Client: What does the starting design look like, and how does it sit? The target is the N-terminal domain-containing protein annotated as a Bacteroidota pyrroline-5-carboxylate reductase, and the binder is a 79-residue minibinder.

Target: MNTKQTIAIIGATGNVGTFISKSLSKGNYRLLLLGNQPDELEALYEEIRNASPEADIEIHGCPTDASWEADIIILAVPYGSQQEIAEKIREVANQKMVISIANPLNEPYDSLATVSNMSAAEELQKLLPNSKVVKAFNIVFPAAFAKPILVGKKANSFIS

Starting binder: SRKENLKRLSREYASEILRTAQMQLFRDLAAGMLDYVDEIMDGPDFNSPNLREVIQFFVQVVRFPLGEEKALRLLRALN

Predicted complex (target, then binder):
Amino acid sequence: MNTKQTIAIIGATGNVGTFISKSLSKGNYRLLLLGNQPDELEALYEEIRNASPEADIEIHGCPTDASWEADIIILAVPYGSQQEIAEKIREVANQKMVISIANPLNEPYDSLATVSNMSAAEELQKLLPNSKVVKAFNIVFPAAFAKPILVGKKANSFIS
Amino acid sequence: SRKENLKRLSREYASEILRTAQMQLFRDLAAGMLDYVDEIMDGPDFNSPNLREVIQFFVQVVRFPLGEEKALRLLRALN
């Protein structure tokens, strides 16, 4: 039987943060929603509760406390806010998975080399040296295993 | 049309993840992507910047190794 994971969504009221919050609210998670605009955060909370009355969601005000509680931390904040948030959660994010949506520029994505947002993930990894910063998930067919691709690691160790 | 092509490619990509992903997190995000595509792309004002951001995040976070062509086709269809 699966244990329910706790996911902190920092920046839950942003465009991508809202997509993530609504998508995961339909799953078996405890979601901690954080945002810097209280009225928008309350509206998102109410929208999710109305659509999914059984969703396990909470509004949190402190990124450090939410990250301490979480198994997975999602940074759905603009690139310019990433350093401030990383500094607040660094000491409570040890060995935790951290997923960031930050993109330093709105660049056109016309090659797979630019899809992974690799330079932003490398910057975040420097800010969170003890976290498992995700640059991409590698889903290997027909493998039943999906593994995050972490900054500084390669997904090609399956060859055995 | 561009809208119909983007909707089809997004559904194809998300559906492949639902079929092959082991982690429930991936399946839940893929299911959310299918709902998002239905809600946003059927609206009268297709907002490319917001849709682009969501699709880019989804492709960034969930990468199917044998689906590089599908991911690239999806990203190009945003243009």

Consultant: All structures and binding effects here are computed, not measured. The binder leans mainly on its second and third helices. Its L25, L29, M33, Y36, V54 and F57 cover a hydrophobic patch that includes target V16, F19, I20 and L24. Around it, binder D28 hydrogen-bonds to target Y29, binder D35 forms a salt bridge with target K26, and binder N50 and E53 hydrogen-bond to target N15.

Client: What does L25N do? This helix 2 leucine rests on target L24 and I72, with a backbone hydrogen bond to target Y29.

Consultant: It is predicted to bind worse. The backbone bond survives, but the side-chain packing goes and the binder shifts. A polar amide is probably a poor partner for those greasy residues.

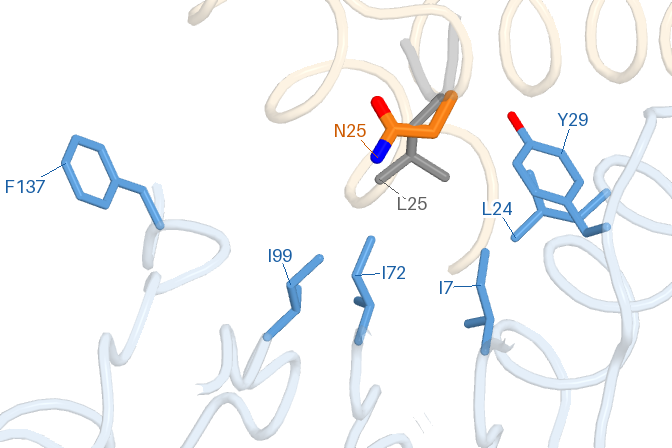
L25N near target L24, Y29 and I72, with the old side chain gray, the new one orange and target residues blue. Throughout, dashed lines are the polar contacts of just the one model drawn; a bond that most other predictions lack is treated as absent in the text.

Client: And D28L? The helix 2 aspartate lies against target Y29 and hydrogen-bonds to it.

Consultant: That is expected to reduce affinity sharply. No reliable binding arrangement emerges. Leucine's side chain cannot hydrogen-bond, which suggests the polar link to the tyrosine matters.

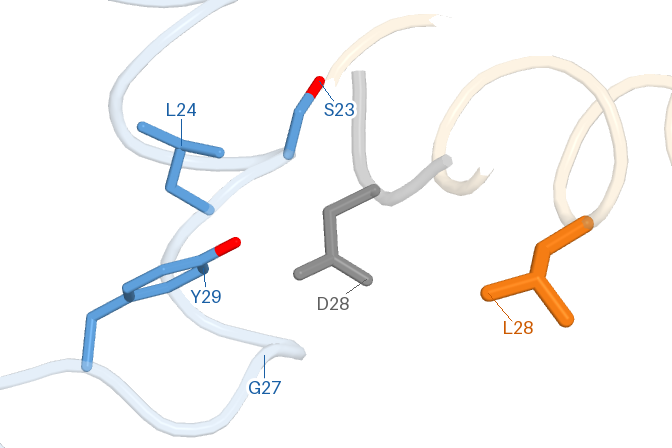
D28L, overlaid on the earlier pose, near target S23, L24 and Y29.

Client: What about T20V in helix 1, where the threonine has no stable hold on the target?

Consultant: Predicted binding is essentially unchanged. Valine only grazes target I139, so trading a hydroxyl for a methyl seems to matter little here.

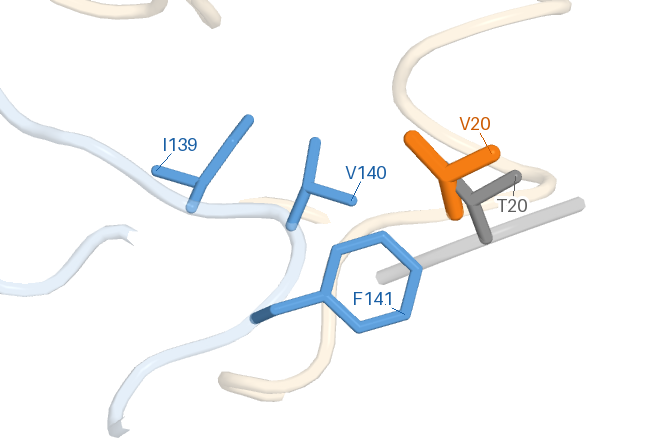
T20V with target I139, V140 and F141.

Client: E68R reverses a charge in helix 4, where the glutamate touches target L112. How does it fare?

Consultant: It comes out about level. The binder moves and the arginine finds no lasting partner, so the L112 contact looks dispensable.

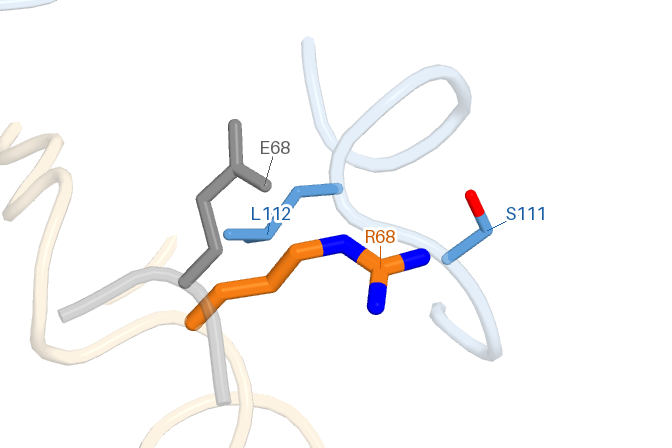
E68R beside target S111 and L112.

Client: R63E reverses a charge in helix 3, where the arginine also touches target L112. What happens?

Consultant: This is a better predicted binder, and it becomes the working design. The pose changes, binder L72 leaves target S111, and the glutamate makes no consistent contact. The contacts don't explain the gain, though an acid may suit the neighborhood of target K135 better than arginine does.

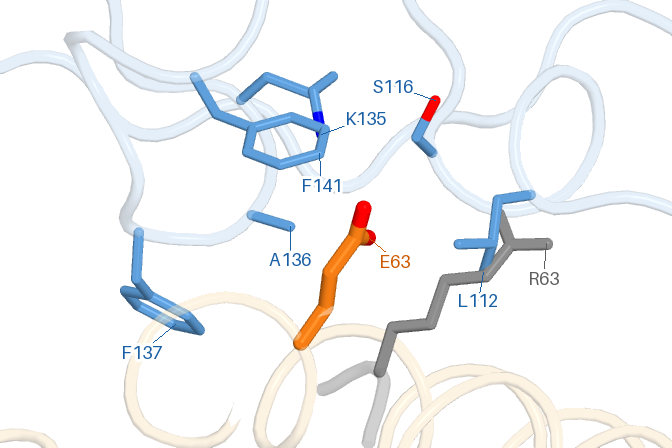
R63E with target L112, K135, A136 and F137.

Client: With E63 in place, what about G32K? The helix 2 glycine just brushes target F19 and S23.

Consultant: It falls far behind in the prediction. Lysine presses on both residues, brings its positive charge near target K26, and the binder shifts. Crowding and repulsion could both contribute.

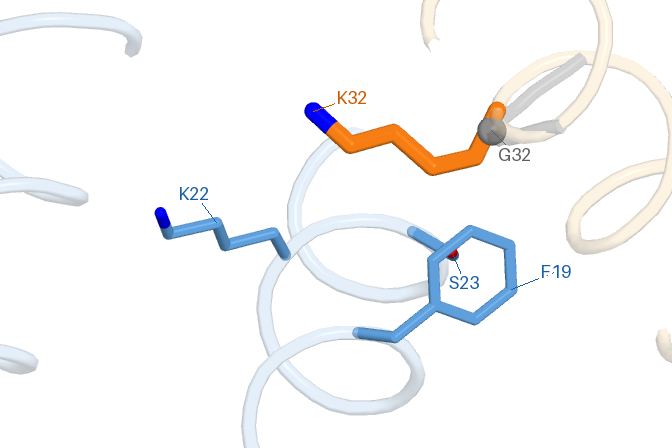
G32K near target F19, K22 and S23.

Client: How about L25D? In the working design, that leucine sits on target L24.

Consultant: The design is predicted to bind much worse, and no pose can be trusted. Together with asparagine, this suggests the position needs a hydrophobic side chain, with a charge even costlier to bury than an amide.

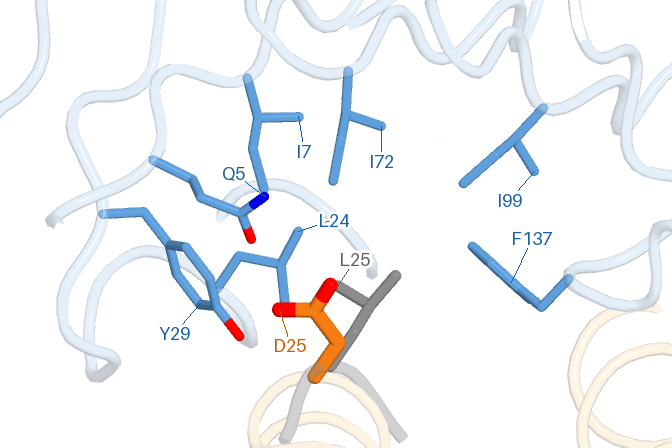
L25D, overlaid on the earlier pose, near target I7, L24, Y29 and I72.

Client: What does Q60F do? The helix 3 glutamine lies against target A136.

Consultant: It is expected to reduce affinity. In a shifted pose, the ring meets target I139 and the residue's backbone hydrogen-bonds to that of target F137. Accommodating the ring may cost more than these contacts return.

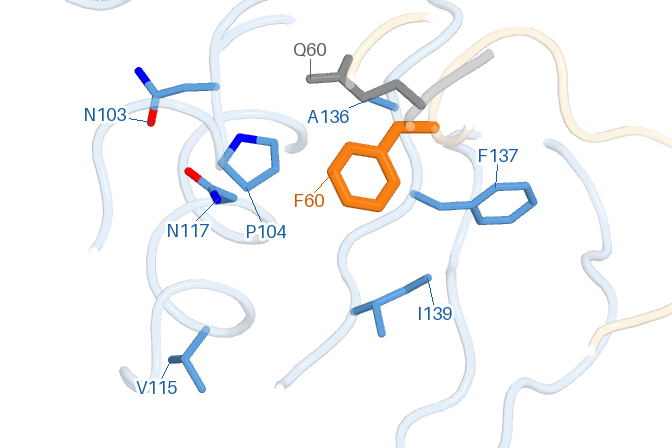
Q60F with target A136, F137 and I139.

Client: And L29V in helix 2, where leucine nestles against target I20 and L24?

Consultant: That makes a much poorer predicted binder. Valine contacts target F19 and F137 instead as the binder repositions. It is shorter and less comfortable in a helix, so it probably cannot fill the same space.

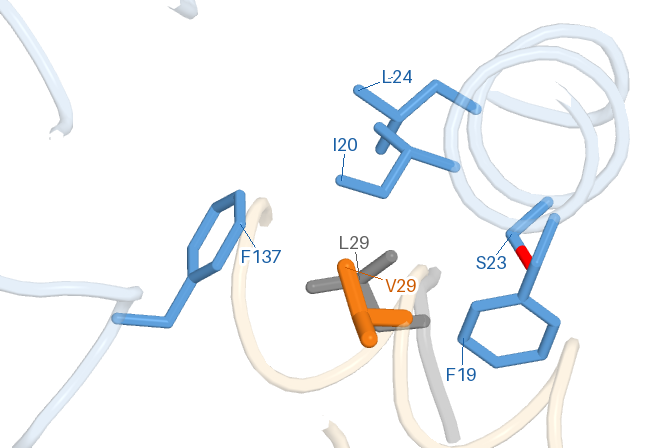
L29V among target F19, I20, L24 and F137.

Client: E63D shortens the acid introduced earlier, which has no regular partner on the target. What follows?

Consultant: There is no real change in predicted affinity, so E63 stays. Aspartate skims target V140 in a shifted pose. Either acid serves, which fits charge mattering more than reach.

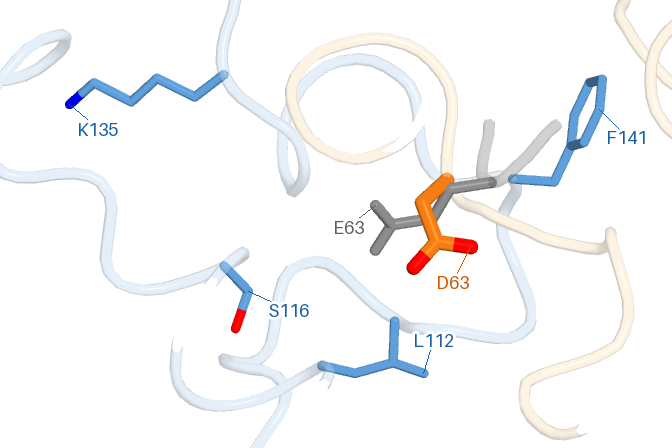
E63D with target L112, K135 and F141.

Client: What about E68W? In the working design, the glutamate touches target F158.

Consultant: The prediction is about the same. Tryptophan settles on target F137, and binder Q60 and L75 pick up target I139 as the pose moves. With arginine also neutral, this position appears tolerant.

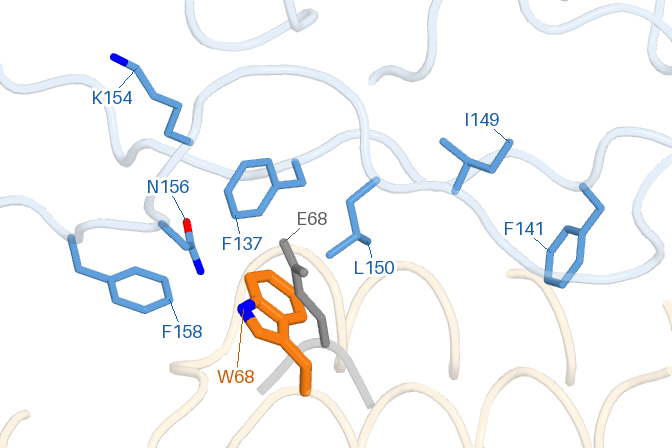
E68W near target F137, F141 and F158.

Client: And E69D, next door in helix 4, where the glutamate makes no persistent contact?

Consultant: It is predicted to bind about equally well. The pose shifts, but aspartate also stays clear of the target, and it preserves the charge.

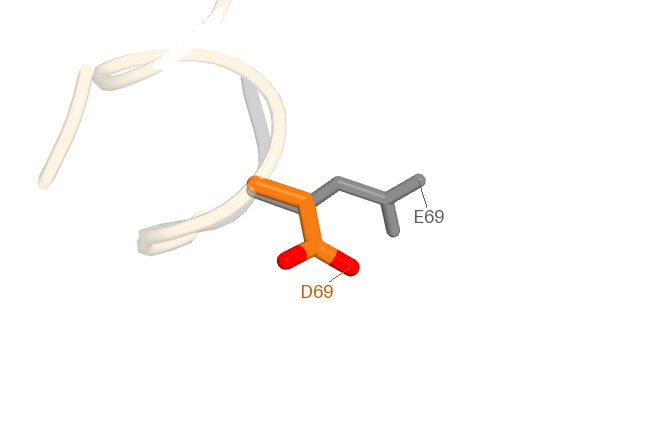
E69D, with the earlier binder overlaid on the new pose and no target residue close enough to draw.

Client: G32I puts an uncharged side chain on the glycine that brushes target F19 and S23. How does that go?

Consultant: It is expected to reduce affinity greatly. Isoleucine contacts both, but the binder is displaced, its L29 loses target L24, and its D35 loses the salt bridge to target K26. Since lysine also costs heavily, bulk is the likely shared problem.

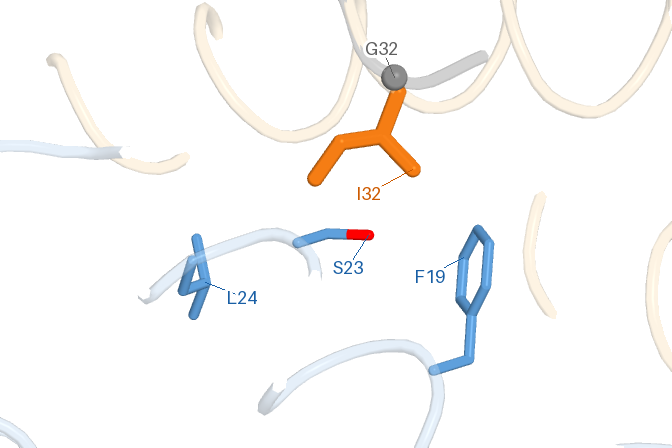
G32I, with the earlier binder overlaid on the new pose, near target F19, S23 and L24.

Client: What about F26W in helix 2? The phenylalanine starts out on target F137 and I139, but has no steady contact in the working design.

Consultant: It comes out far behind in the prediction. Tryptophan reaches target I99 and the pose changes. The contacts offer no clear reason, though the larger ring may disturb how the binder's helices pack.

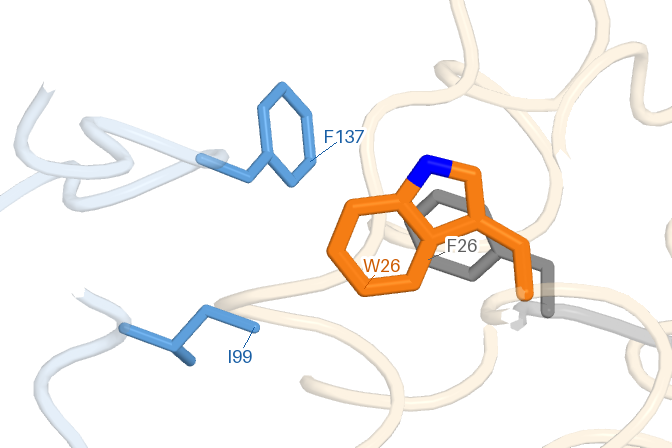
F26W with target I99 and F137.

Client: And L29G, removing the side chain that rests on target I20 and L24?

Consultant: Predicted binding is much worse, with no dependable pose. Glycine would leave a cavity and loosen the helix. As with valine, the inference is that leucine's reach is needed.

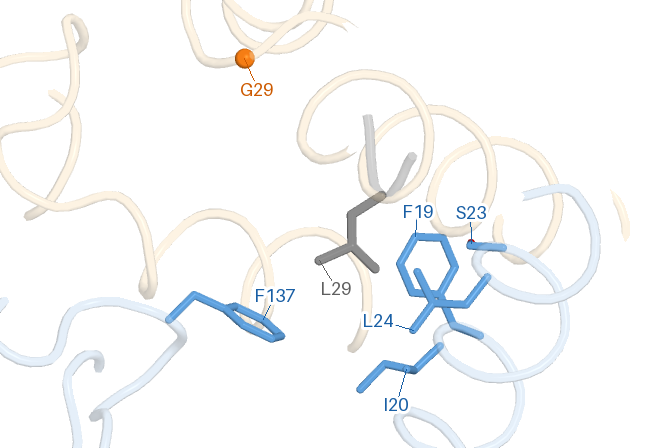
L29G, overlaid on the earlier pose, near target F19, I20 and L24.

Client: What does E69R do, given that this glutamate has no firm target contact?

Consultant: It is a poorer predicted binder. The pose moves, and arginine makes no firm contact either, so direct contacts don't account for it. Because aspartate is tolerated, negative charge may be useful here.

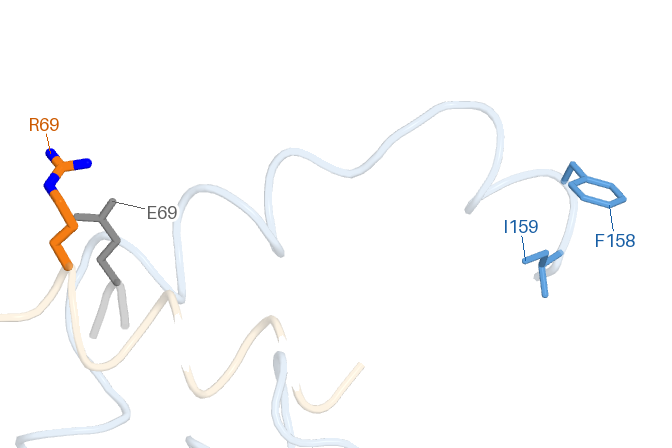
E69R with target F158 and I159.

Client: How about L75A in helix 4, where leucine only just reaches target S111?

Consultant: It is expected to enhance affinity, and R63E+L75A becomes the working design. The binder resettles with alanine against target F141 and P148. Binder Q56 gains target F141, binder Q60 gains target F137, and binder E63 hydrogen-bonds to target N138. The smaller side chain plausibly lets the helix approach this loop more closely.

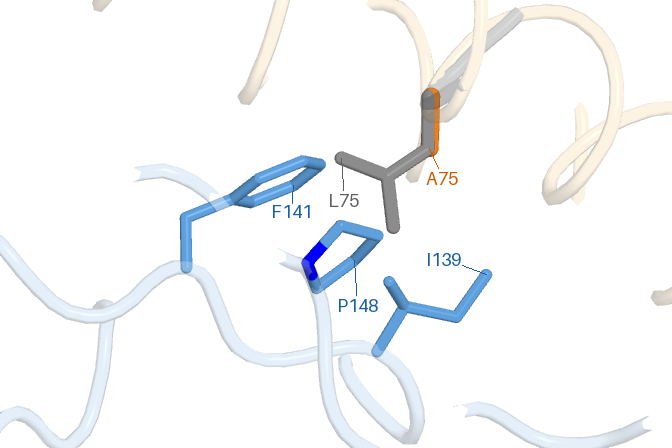
L75A, with the earlier binder overlaid on the new pose, near target I139, F141 and P148.

Client: And F26L on that background, where the phenylalanine still lacks a stable target contact?

Consultant: It is predicted to bind far worse. Leucine finds no partner either, and the pose shifts, losing the contacts that binder Q56, Q60 and E63 have just gained. With both larger and smaller replacements doing badly, F26 may support the binder's own shape.

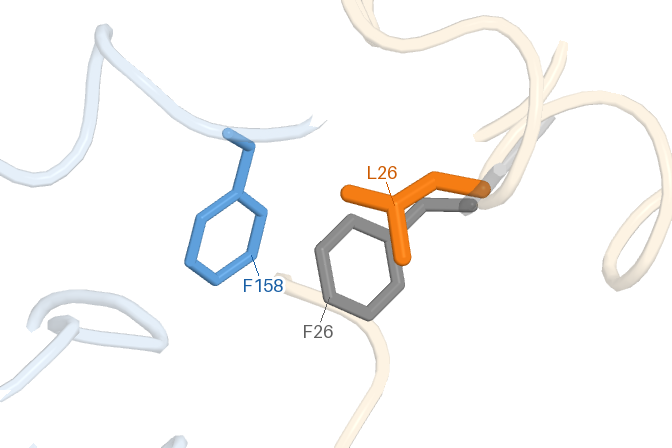
F26L, with the earlier binder overlaid on the new pose, near target F158.

Client: Which design is best overall?

Consultant: R63E+L75A comes out far ahead of the start in the prediction, with a confidently modelled interface.

Its sequence is: SRKENLKRLSREYASEILRTAQMQLFRDLAAGMLDYVDEIMDGPDFNSPNLREVIQFFVQVVEFPLGEEKALRLARALN

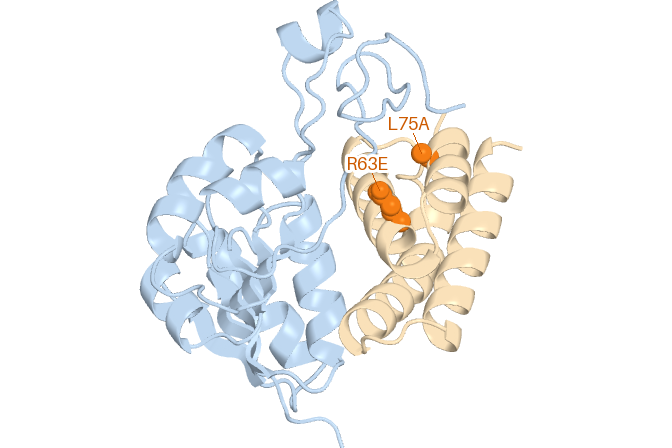
The final complex, with the target pale blue, the binder pale orange and the side chains that differ from the start as orange spheres.

Client: So what does this target want from a binder?

Consultant: The predictions favor close hydrophobic coverage of target F19, I20 and L24. That means leucines at binder positions 25 and 29, and glycine at 32, where space seems tight. Binder M33, Y36, V54 and F57 also cover this patch, though no mutation probes them.

At the rim, they favor binder D28 for its hydrogen bond to target Y29. The modelled interface also keeps binder D35 on target K26, and binder N50 and E53 on target N15. Toward the target loop from F137 to P148, they favor binder Q60, an acid at 63 and a small alanine at 75. Binder F26 and an acid at 69 are preferred even without direct contacts, while positions 20 and 68 tolerate the mutations tried.

In the binder, the predictions argue against polar residues at 25, leucine at 28, shorter side chains at 29, bulk at 32, phenylalanine at 60, arginine at 63 or 69, and resizing F26. New contacts alone do not improve predicted binding, especially when they come at the expense of the central fit.